The starting design was a 70-residue, three-helix minibinder directed at an IPExxxVDY family protein from a Bacteroidota bacterium. All structures and binding effects described here were computed, and none was observed experimentally.

Target sequence: MINHFTLDDLELEYPIIYGISTPLRHLKLGFEIERHPDFLVEFHEDIESYLGKSAHACYLIAYLDDNTQFLIIKNKGSKTLFYPRYKKVDYLLCAIGEEELNPEIIKIFTKLKGISICFALQKPQQKEILNFSQLQ

Starting binder: MDYKEWLFSKAKTLKQLKIAKNALIDDIKDELDELREEGASEEEQEEALAEPLDILKAFREKIAEEEKQQ

Structure prediction before any mutation:
């Protein structure tokens, strides 16, 4: 009836990160995403990794159905990976702020032409978390 | 709307044009690296890169035009 919340659940108020594997290059990915009528794709300035000072291309995307925004970050940067644990992931989907991504967004992404897989990534650890904490 | 038209629709200001141009250069480099790893011939490389290089030329021309107005 009522969901049980623990202090451990509340300690995870950072966004869940999803990984995308796709042969699409960054610009073609943006083009394919905006073919879906509920997405508005905008260029965003590169996001710099915290310790590696690596520049990572990214998009700011509005999901018009629920008026939310999220980021797509290219994992391969100018110097390093943004999420080194997931070397084979091409792009990272990250919610902005404390809210998780709408599951419908993930469902849409799994059906986009050219996207091979979209899946939830494990919680970042140690140095990796610094790259993601700046997105809050 | 086709791919080239879409790119220009997202890059209206000089700053946006430069962001898009740099992203295009990075995508071209990544494509070329992949083609060479796969053993693509020079002809195959030229065919695969014809469109993005044409678009890059258009972006460079548009940026030059806009900088002339600054």
């Amino acid at each position: 009836m009522i969901n049980h919340f623990t202090l451990d659940d509340l300690e995870l108020e950072y966004p869940i990160i999803y990984g995308i594997s796709t042969p699409l290059r960054h610009l073609k990915l943006g083009f394919e995403i905006e073919r879906h009528p509920d997405f508005l794709v905008e260029f965003h300035e590169d996001i710099e990794s915290y310790l590696g000072k690596s520049a990572h291309a990214c998009y700011l995307i509005a999901y018009l159905d629920d008026n939310t925004q999220f980021l797509i970050i290219k994992n391969k940067g100018s110097k390093t990976l943004f999420y080194p644990r997931y070397k084979k992931v091409d792009y990272l989907l990250c919610a902005i702020g404390e809210e998780e991504l709408n599951p419908e967004i993930i469902k849409i992404f799994t059906k986009l032409k050219g996207i091979s897989i979209c899946f939830a990534l494990q919680k970042p650890q140690q140095k990796e978390i610094l790259n993601f904490s700046q997105l809050q | 709307m086709d791919y080239k038209e879409w790119l220009f629709s997202k890059a209206k200001t000089l700053k946006q044009l430069k962001i898009a141009k740099n992203a295009l250069i990075d995508d071209i480099k990544d494509e070329l690296d992949e083609l060479r790893e796969e053993g693509a011939s020079e002809e195959e490389q030229e065919e695969a890169l014809a469109e993005p290089l044409d678009i890059l030329k258009a972006f460079r021309e548009k940026i030059a035009e806009e900088e002339k107005q600054q």

The binder's first two helices lay across a target surface that included Leu27, Phe31 and Phe43. Helix 1 presented Tyr3, Trp6, Leu7 and Lys10, with Trp6 resting against target Gly30, Phe31, Glu34 and Val41. Helix 2 ran from target Glu45 to target Arg25, Lys74 and Lys76, and helix 3 supplied a salt bridge to target Lys28.

Each candidate was made by editing the best design so far, called the reference, and was compared with it. Edits always refer to binder residues.

## Candidate 1: Asp30→Glu

Asp30, in helix 2, lay against target Arg25 and formed salt bridges with target Lys74 and Lys76. Predicted affinity roughly matched that of the reference, which was retained. Glutamate kept the Arg25 contact and the Lys74 bridge but lost Lys76, while binder Ile19 reached target Glu45. Preserving the negative charge probably made the extra length tolerable.

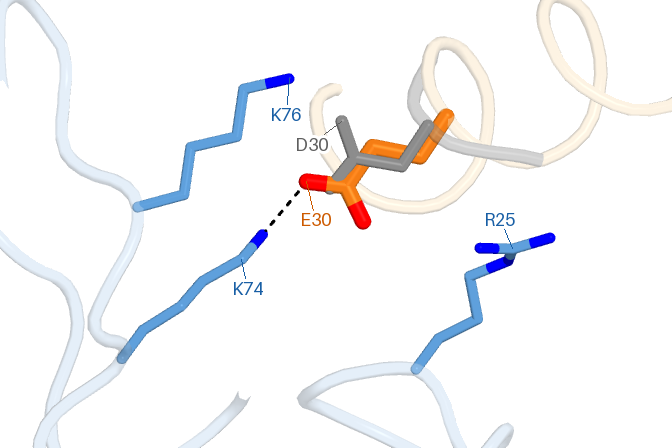
Asp30→Glu beside target Arg25, Lys74 and Lys76, with the old side chain gray, the new one orange and target residues blue. Only one of the repeated predictions is pictured each time, with dashes for its possible hydrogen bonds; the discussion ignores those that don't recur across predictions.

## Candidate 2: Ala20→Phe

Ala20, in helix 2, touched target Phe43. In modelled binding, the variant underperformed the reference. The new ring reached both Leu27 and Phe43 of the target, but binder Lys10 lost its salt bridge to target Glu42 and its packing against target Glu34 and Phe43. The added bulk may have crowded Lys10 out of position.

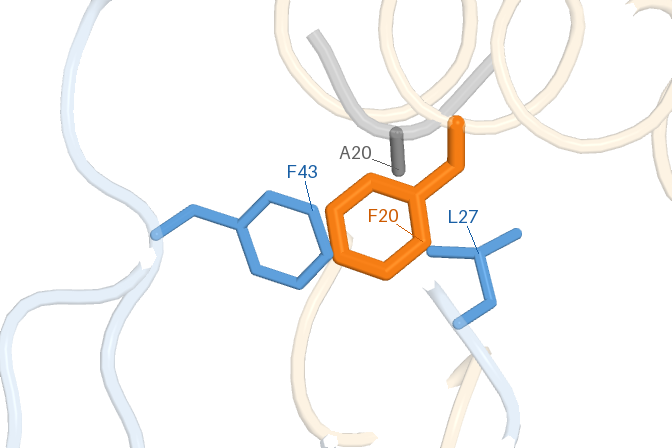
Ala20→Phe with target Leu27 and Phe43.

## Candidate 3: Ile19→Leu + Glu51→Leu

Ile19, in helix 2, rested on target Phe43, and Glu51, in helix 3, paired with target Lys28. Following these edits, the binder was predicted to bind more weakly. Leu19 kept Phe43 and added target Glu45, whereas Leu51 made no lasting contact. The missing salt bridge was a plausible cause, although the edits were not separated.

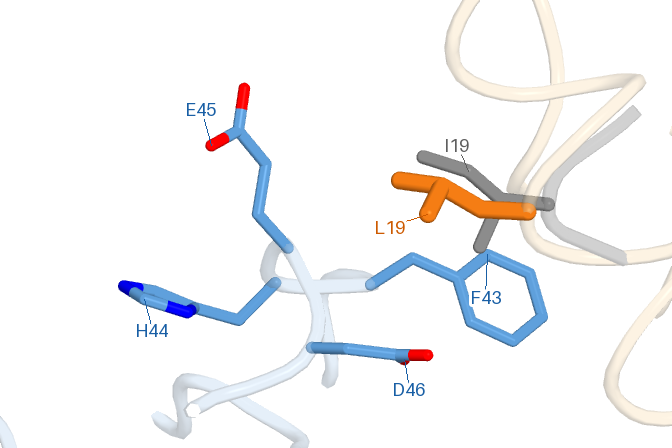
Ile19→Leu near target Phe43, His44, Glu45 and Asp46.

## Candidate 4: Asp26→Ala

Asp26, in helix 2, had no persistent contact with the target. With alanine, the modelled hold became much looser. Ala26 made no contact either, so the contacts did not explain the loss. One possibility was that the aspartate attracted nearby target Lys74 without forming a stable pair.

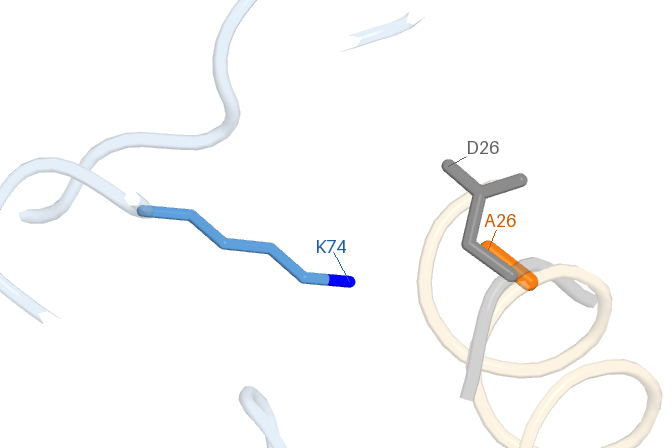
Asp26→Ala near target Lys74.

## Candidate 5: Asp30→Asn

This edit exchanged the carboxylate bridging target Lys74 and Lys76 for a neutral amide of similar size. On this prediction, binding would be far weaker. Asn30 still touched target Arg25, but both bridges disappeared. Binder Lys10 also lost target Glu42, and binder Asp27 lost its hydrogen bond to the backbone of target His26. Taken with the tolerated glutamate, this suggested that charge mattered more than shape here.

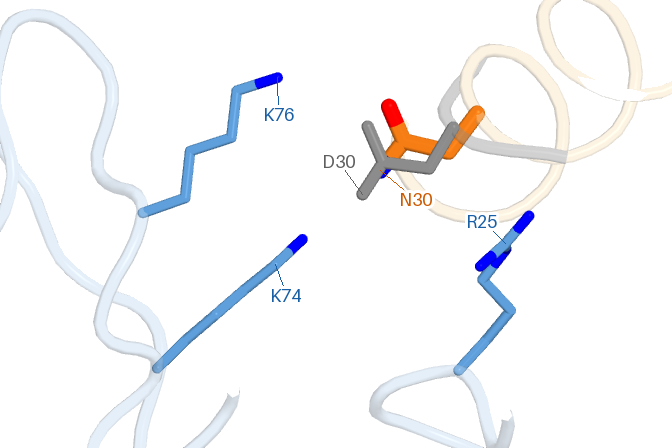
Asp30→Asn with target Arg25, Lys74 and Lys76.

## Candidate 6: Lys15→Ile + Ala20→Asp

In helix 2, Lys15 formed a salt bridge with target Glu45, and Ala20 adjoined target Phe43. Against the reference, the variant lost heavily on predicted affinity. Ile15 made no lasting contact, and Asp20 placed a charge against the aromatic ring. Binder Trp6 gained contact with Phe43, but binder Ile19 lost it, and Lys10 lost its bridge to target Glu42. Either removing an ion pair or partly burying a carboxylate could have been costly.

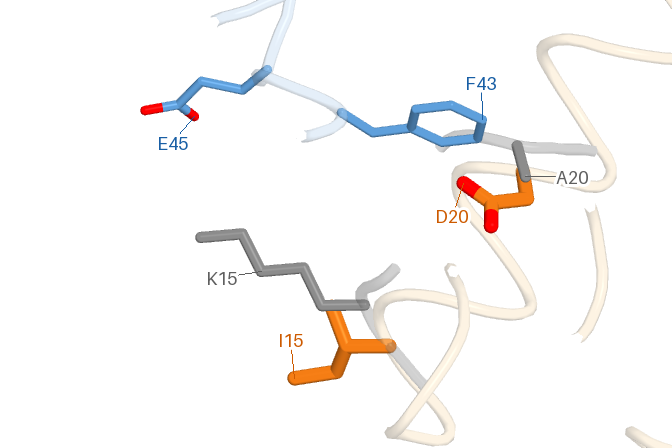
Lys15→Ile + Ala20→Asp with target Phe43 and Glu45.

## Candidate 7: Tyr3→Lys + Ile19→Thr

Tyr3, in helix 1, covered target Leu27, Lys28 and Phe31, while Ile19 met target Phe43. Computed affinity decreased sharply. Lys3 only grazed Phe31, the smaller Thr19 remained against Phe43, and binder Lys10 lost some packing with target Glu34. Both edits reduced nonpolar surface at hydrophobic sites, so either or both may have been responsible.

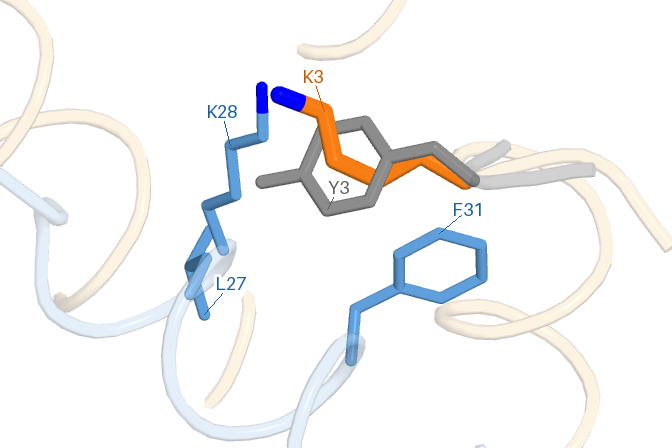
Tyr3→Lys with target Leu27, Lys28 and Phe31.

## Candidate 8: Glu31→His + Glu66→Ala

Glu31, in helix 2, only brushed target Arg25, and Glu66, in helix 3, had no regular target partner. The variant outperformed the reference in predicted binding and replaced it, carrying both edits forward.

His31 settled against Arg25 as binder Asp30 lost that contact, and Ala66 remained unengaged. Binder Ala11 gained target Phe43, and Ile19 gained target Glu45. A histidine ring can stack against arginine and alanine favors helices, so either edit might have helped.

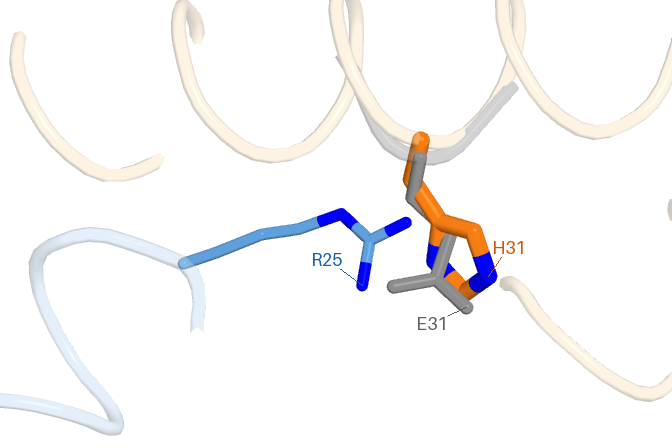
Glu31→His beside target Arg25.

## Candidate 9: Ile19→Asn

Ile19 now touched both Phe43 and Glu45 of the target. With asparagine, the binder was expected to bind far more weakly. Asn19 held neither contact, and binder Lys10, Ala11 and Lys15 lost packing against target Glu34, Phe43 and Glu45, respectively. The hydrophobic side chain had apparently helped seat its neighbors as well as covering the ring.

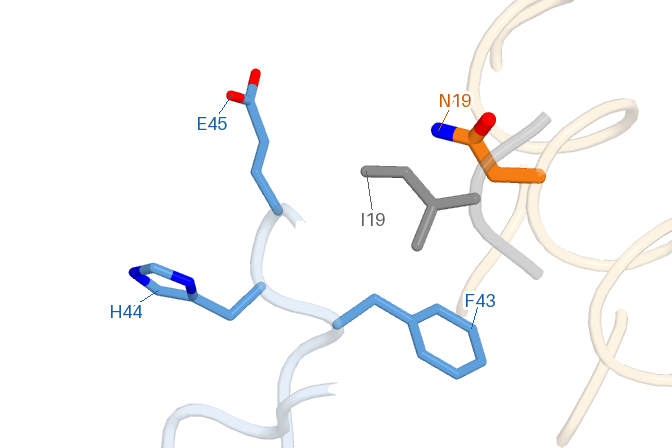
Ile19→Asn near target Phe43, His44 and Glu45.

## Candidate 10: Ile19→Glu

The same isoleucine, lying against target Phe43 and Glu45, was replaced with an acid. The predicted hold was looser. Glu19 lost both contacts, and the same neighbors lost packing as with asparagine, although binder Asp27 gained some against target Leu27. Poor coverage of Phe43 fitted both results, but the contacts did not clearly explain why glutamate cost less.

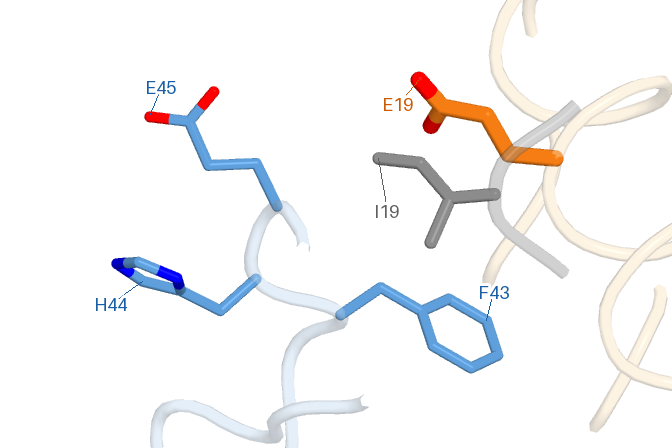
Ile19→Glu near target Phe43, His44 and Glu45.

## Candidate 11: Asp26→Met + Glu51→Val

In this reference, Asp26 lightly touched target Lys74, and Glu51 bridged to target Lys28. The prediction was for much weaker binding. Neither replacement engaged the target, and binder Ala11 lost target Phe43. Each edit removed an acid near a target lysine, although the earlier alanine result suggested that losing Asp26 alone could account for a large drop.

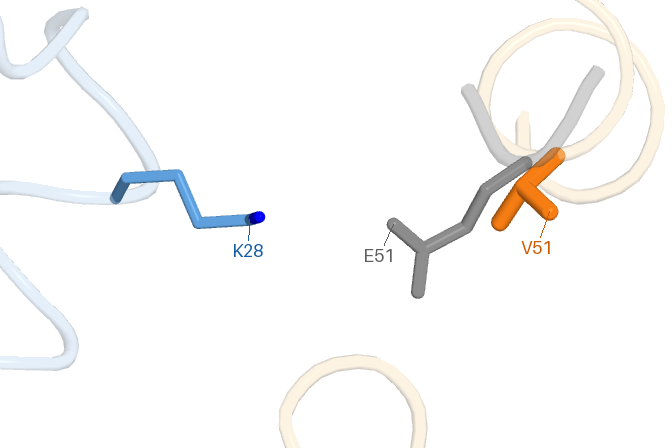
Glu51→Val near target Lys28.

## Candidate 12: Asp30→Asn

This edit was now made in the design containing His31, where Asp30 still bridged target Lys74 and Lys76 but had left target Arg25. The variant fell far behind the reference on computed affinity. Asn30 made only glancing contact with the lysines. The same result in both backgrounds strengthened the case for a negative charge here.

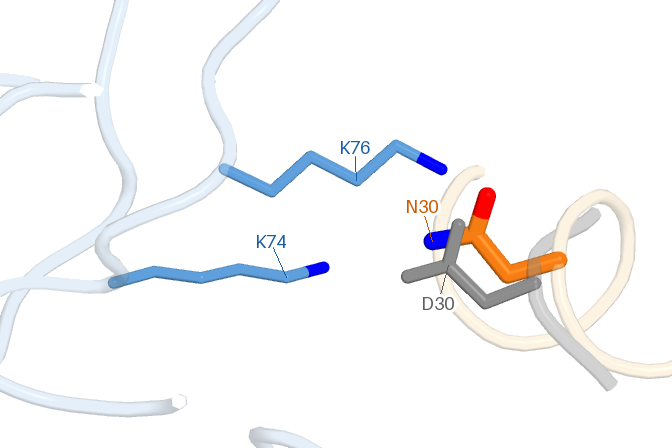
Asp30→Asn with target Lys74 and Lys76.

## Candidate 13: Leu24→Ala

Leu24, in helix 2, leaned against target Leu27. Predicted affinity increased, and the variant became the reference. Ala24 scarcely reached Leu27, while binder Ile19 gained target His44. Removing bulk may have let the helix settle more favorably, particularly as binder Tyr3, Leu7 and Ala23 still surrounded Leu27.

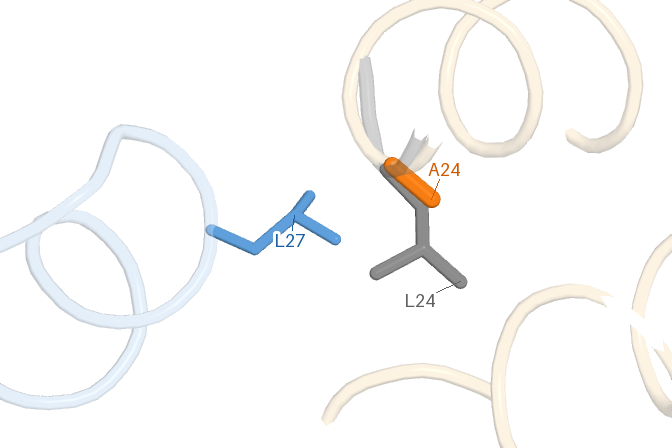
Leu24→Ala beside target Leu27.

## Candidate 14: Met1→Phe + Lys15→Ile

Met1, in the N-terminal loop, skimmed target Phe31, and Lys15 paired with target Glu45. Modelled binding fell short of the reference. Phe1 made fuller contact with Phe31, but Ile15 lost Glu45. Both candidates containing Ile15 had fared poorly, implicating the salt bridge, though neither isolated that edit.

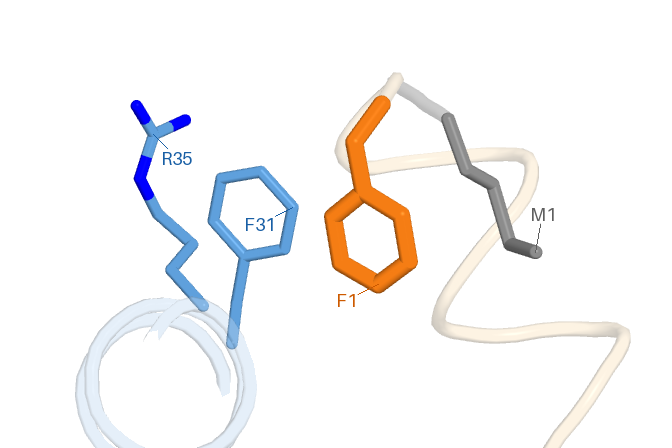
Met1→Phe near target Phe31 and Arg35.

## Candidate 15: Pro52→Gly

Pro52, in helix 3, made no sustained target contact. After the edit, the binder was predicted to bind less strongly. Gly52 was likewise unengaged, while binder Leu7 gained target Phe43 and Ile19 lost target His44. Flexible glycine may have altered how the helices sat together, but no direct contact explained the result.

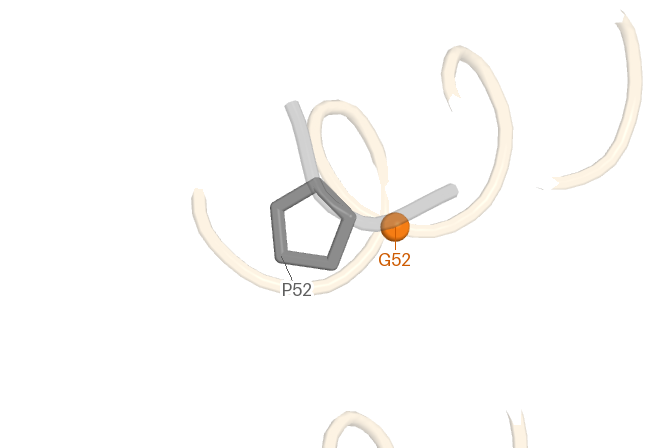
Pro52→Gly, with no target residue close enough to be drawn.

## Candidate 16: Tyr3→Phe + His31→Glu

Tyr3 spanned target Leu27, Lys28 and Phe31, and His31 lay against target Arg25. The modelled hold was neither appreciably tighter nor looser, and the reference stood. Phe3 preserved the tyrosine's contacts, Glu31 formed a salt bridge with Arg25, and binder Asp30 touched Arg25 again. Unless the edits offset each other, the hydroxyl was dispensable and position 31 accepted either residue, which left the source of the gain in candidate 8 uncertain.

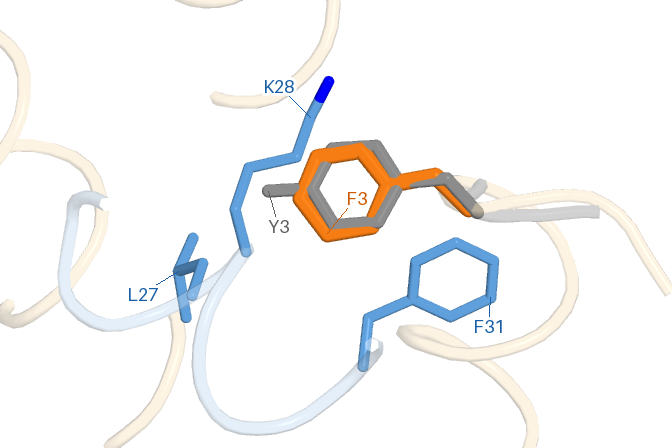
Tyr3→Phe with target Leu27, Lys28 and Phe31.

## Candidate 17: Lys10→Glu + Asp26→Leu

Lys10, in helix 1, bridged target Glu34 and Glu42, hydrogen-bonded to the backbone of target Val41 and lay against target Phe43. Asp26 brushed target Lys74. By prediction, these edits would weaken binding greatly.

The binder shifted on the target, Glu10 kept none of the lysine's contacts, and Leu26 just reached target Ala57. Binder Trp6 lost its hydrogen bond to target Glu34. Repulsion between Glu10 and the target's glutamates was likely, but the accompanying loss of Asp26 prevented assigning the whole effect to it.

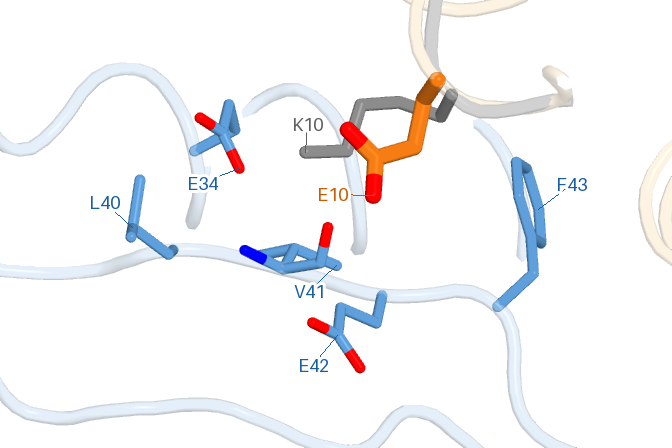
Lys10→Glu near target Glu34, Leu40, Val41, Glu42 and Phe43.

## Candidate 18: Asp27→Glu

Asp27, in helix 2, lay against target Arg25 and His26 and accepted backbone hydrogen bonds from target His26 and Leu27. The variant lost to the reference on predicted affinity. Glu27 kept these interactions and added packing against Leu27, so no missing contact explained the decline. The longer side chain may have reached the same backbone groups at a greater cost in strain or flexibility.

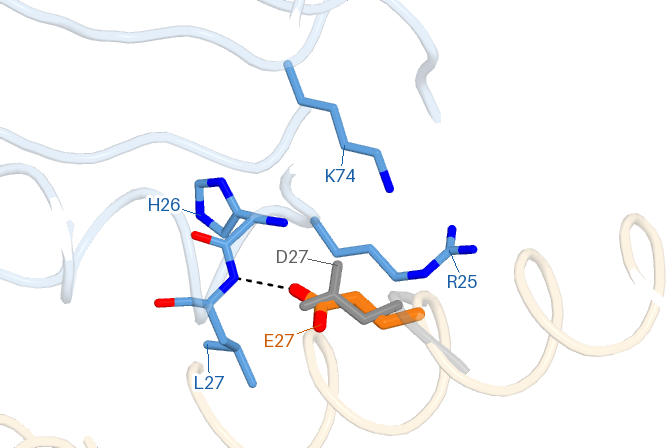
Asp27→Glu with target Arg25, His26, Leu27 and Lys74.

## The resulting design

The best design overall was candidate 13, carrying Leu24→Ala + Glu31→His + Glu66→Ala. It was predicted to bind far better than the starting design, and its interface was modelled with confidence.

Final binder: MDYKEWLFSKAKTLKQLKIAKNAAIDDIKDHLDELREEGASEEEQEEALAEPLDILKAFREKIAEAEKQQ

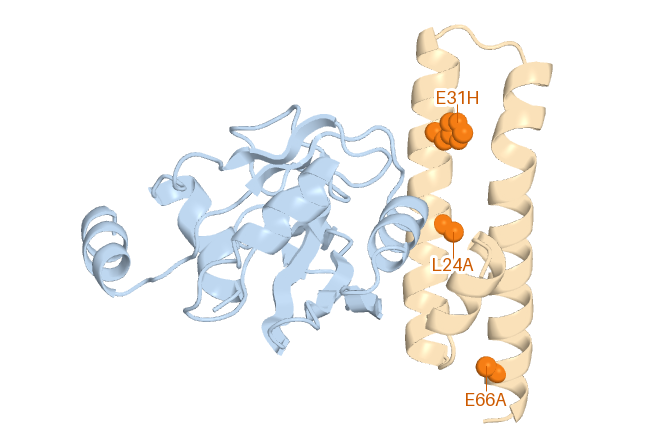
The final complex, with the target pale blue, the binder pale orange and side chains that differ from the start shown as orange spheres.

## What the predictions favored

On the target's hydrophobic surface, the predictions favored an aromatic ring at binder position 3, over target Leu27 and Phe31, and isoleucine at position 19, against target Phe43. Alanine suited binder positions 20 and 24, where larger side chains made more contact yet fared worse. Binder Trp6, Leu7 and Ala23 completed this surface but were never varied.

Around it, the predictions favored complementary charges: an acid at binder position 30 for target Lys74 and Lys76, and aspartate at 26 despite its sparse contacts. Binder Asp27 suited the backbone of target His26 and Leu27 better than glutamate did. Target Arg25 appeared to accept histidine or glutamate at position 31, alongside its untested bridge to binder Glu34. Combined edits also supported keeping binder Lys10 for target Glu34 and Glu42, Lys15 for target Glu45, and Glu51 for target Lys28.

The changes to avoid, on these predictions, were neutralizing or reversing those charges, putting polar side chains against target Phe43, adding bulk at binder positions 20 and 24, and replacing binder Pro52 with glycine.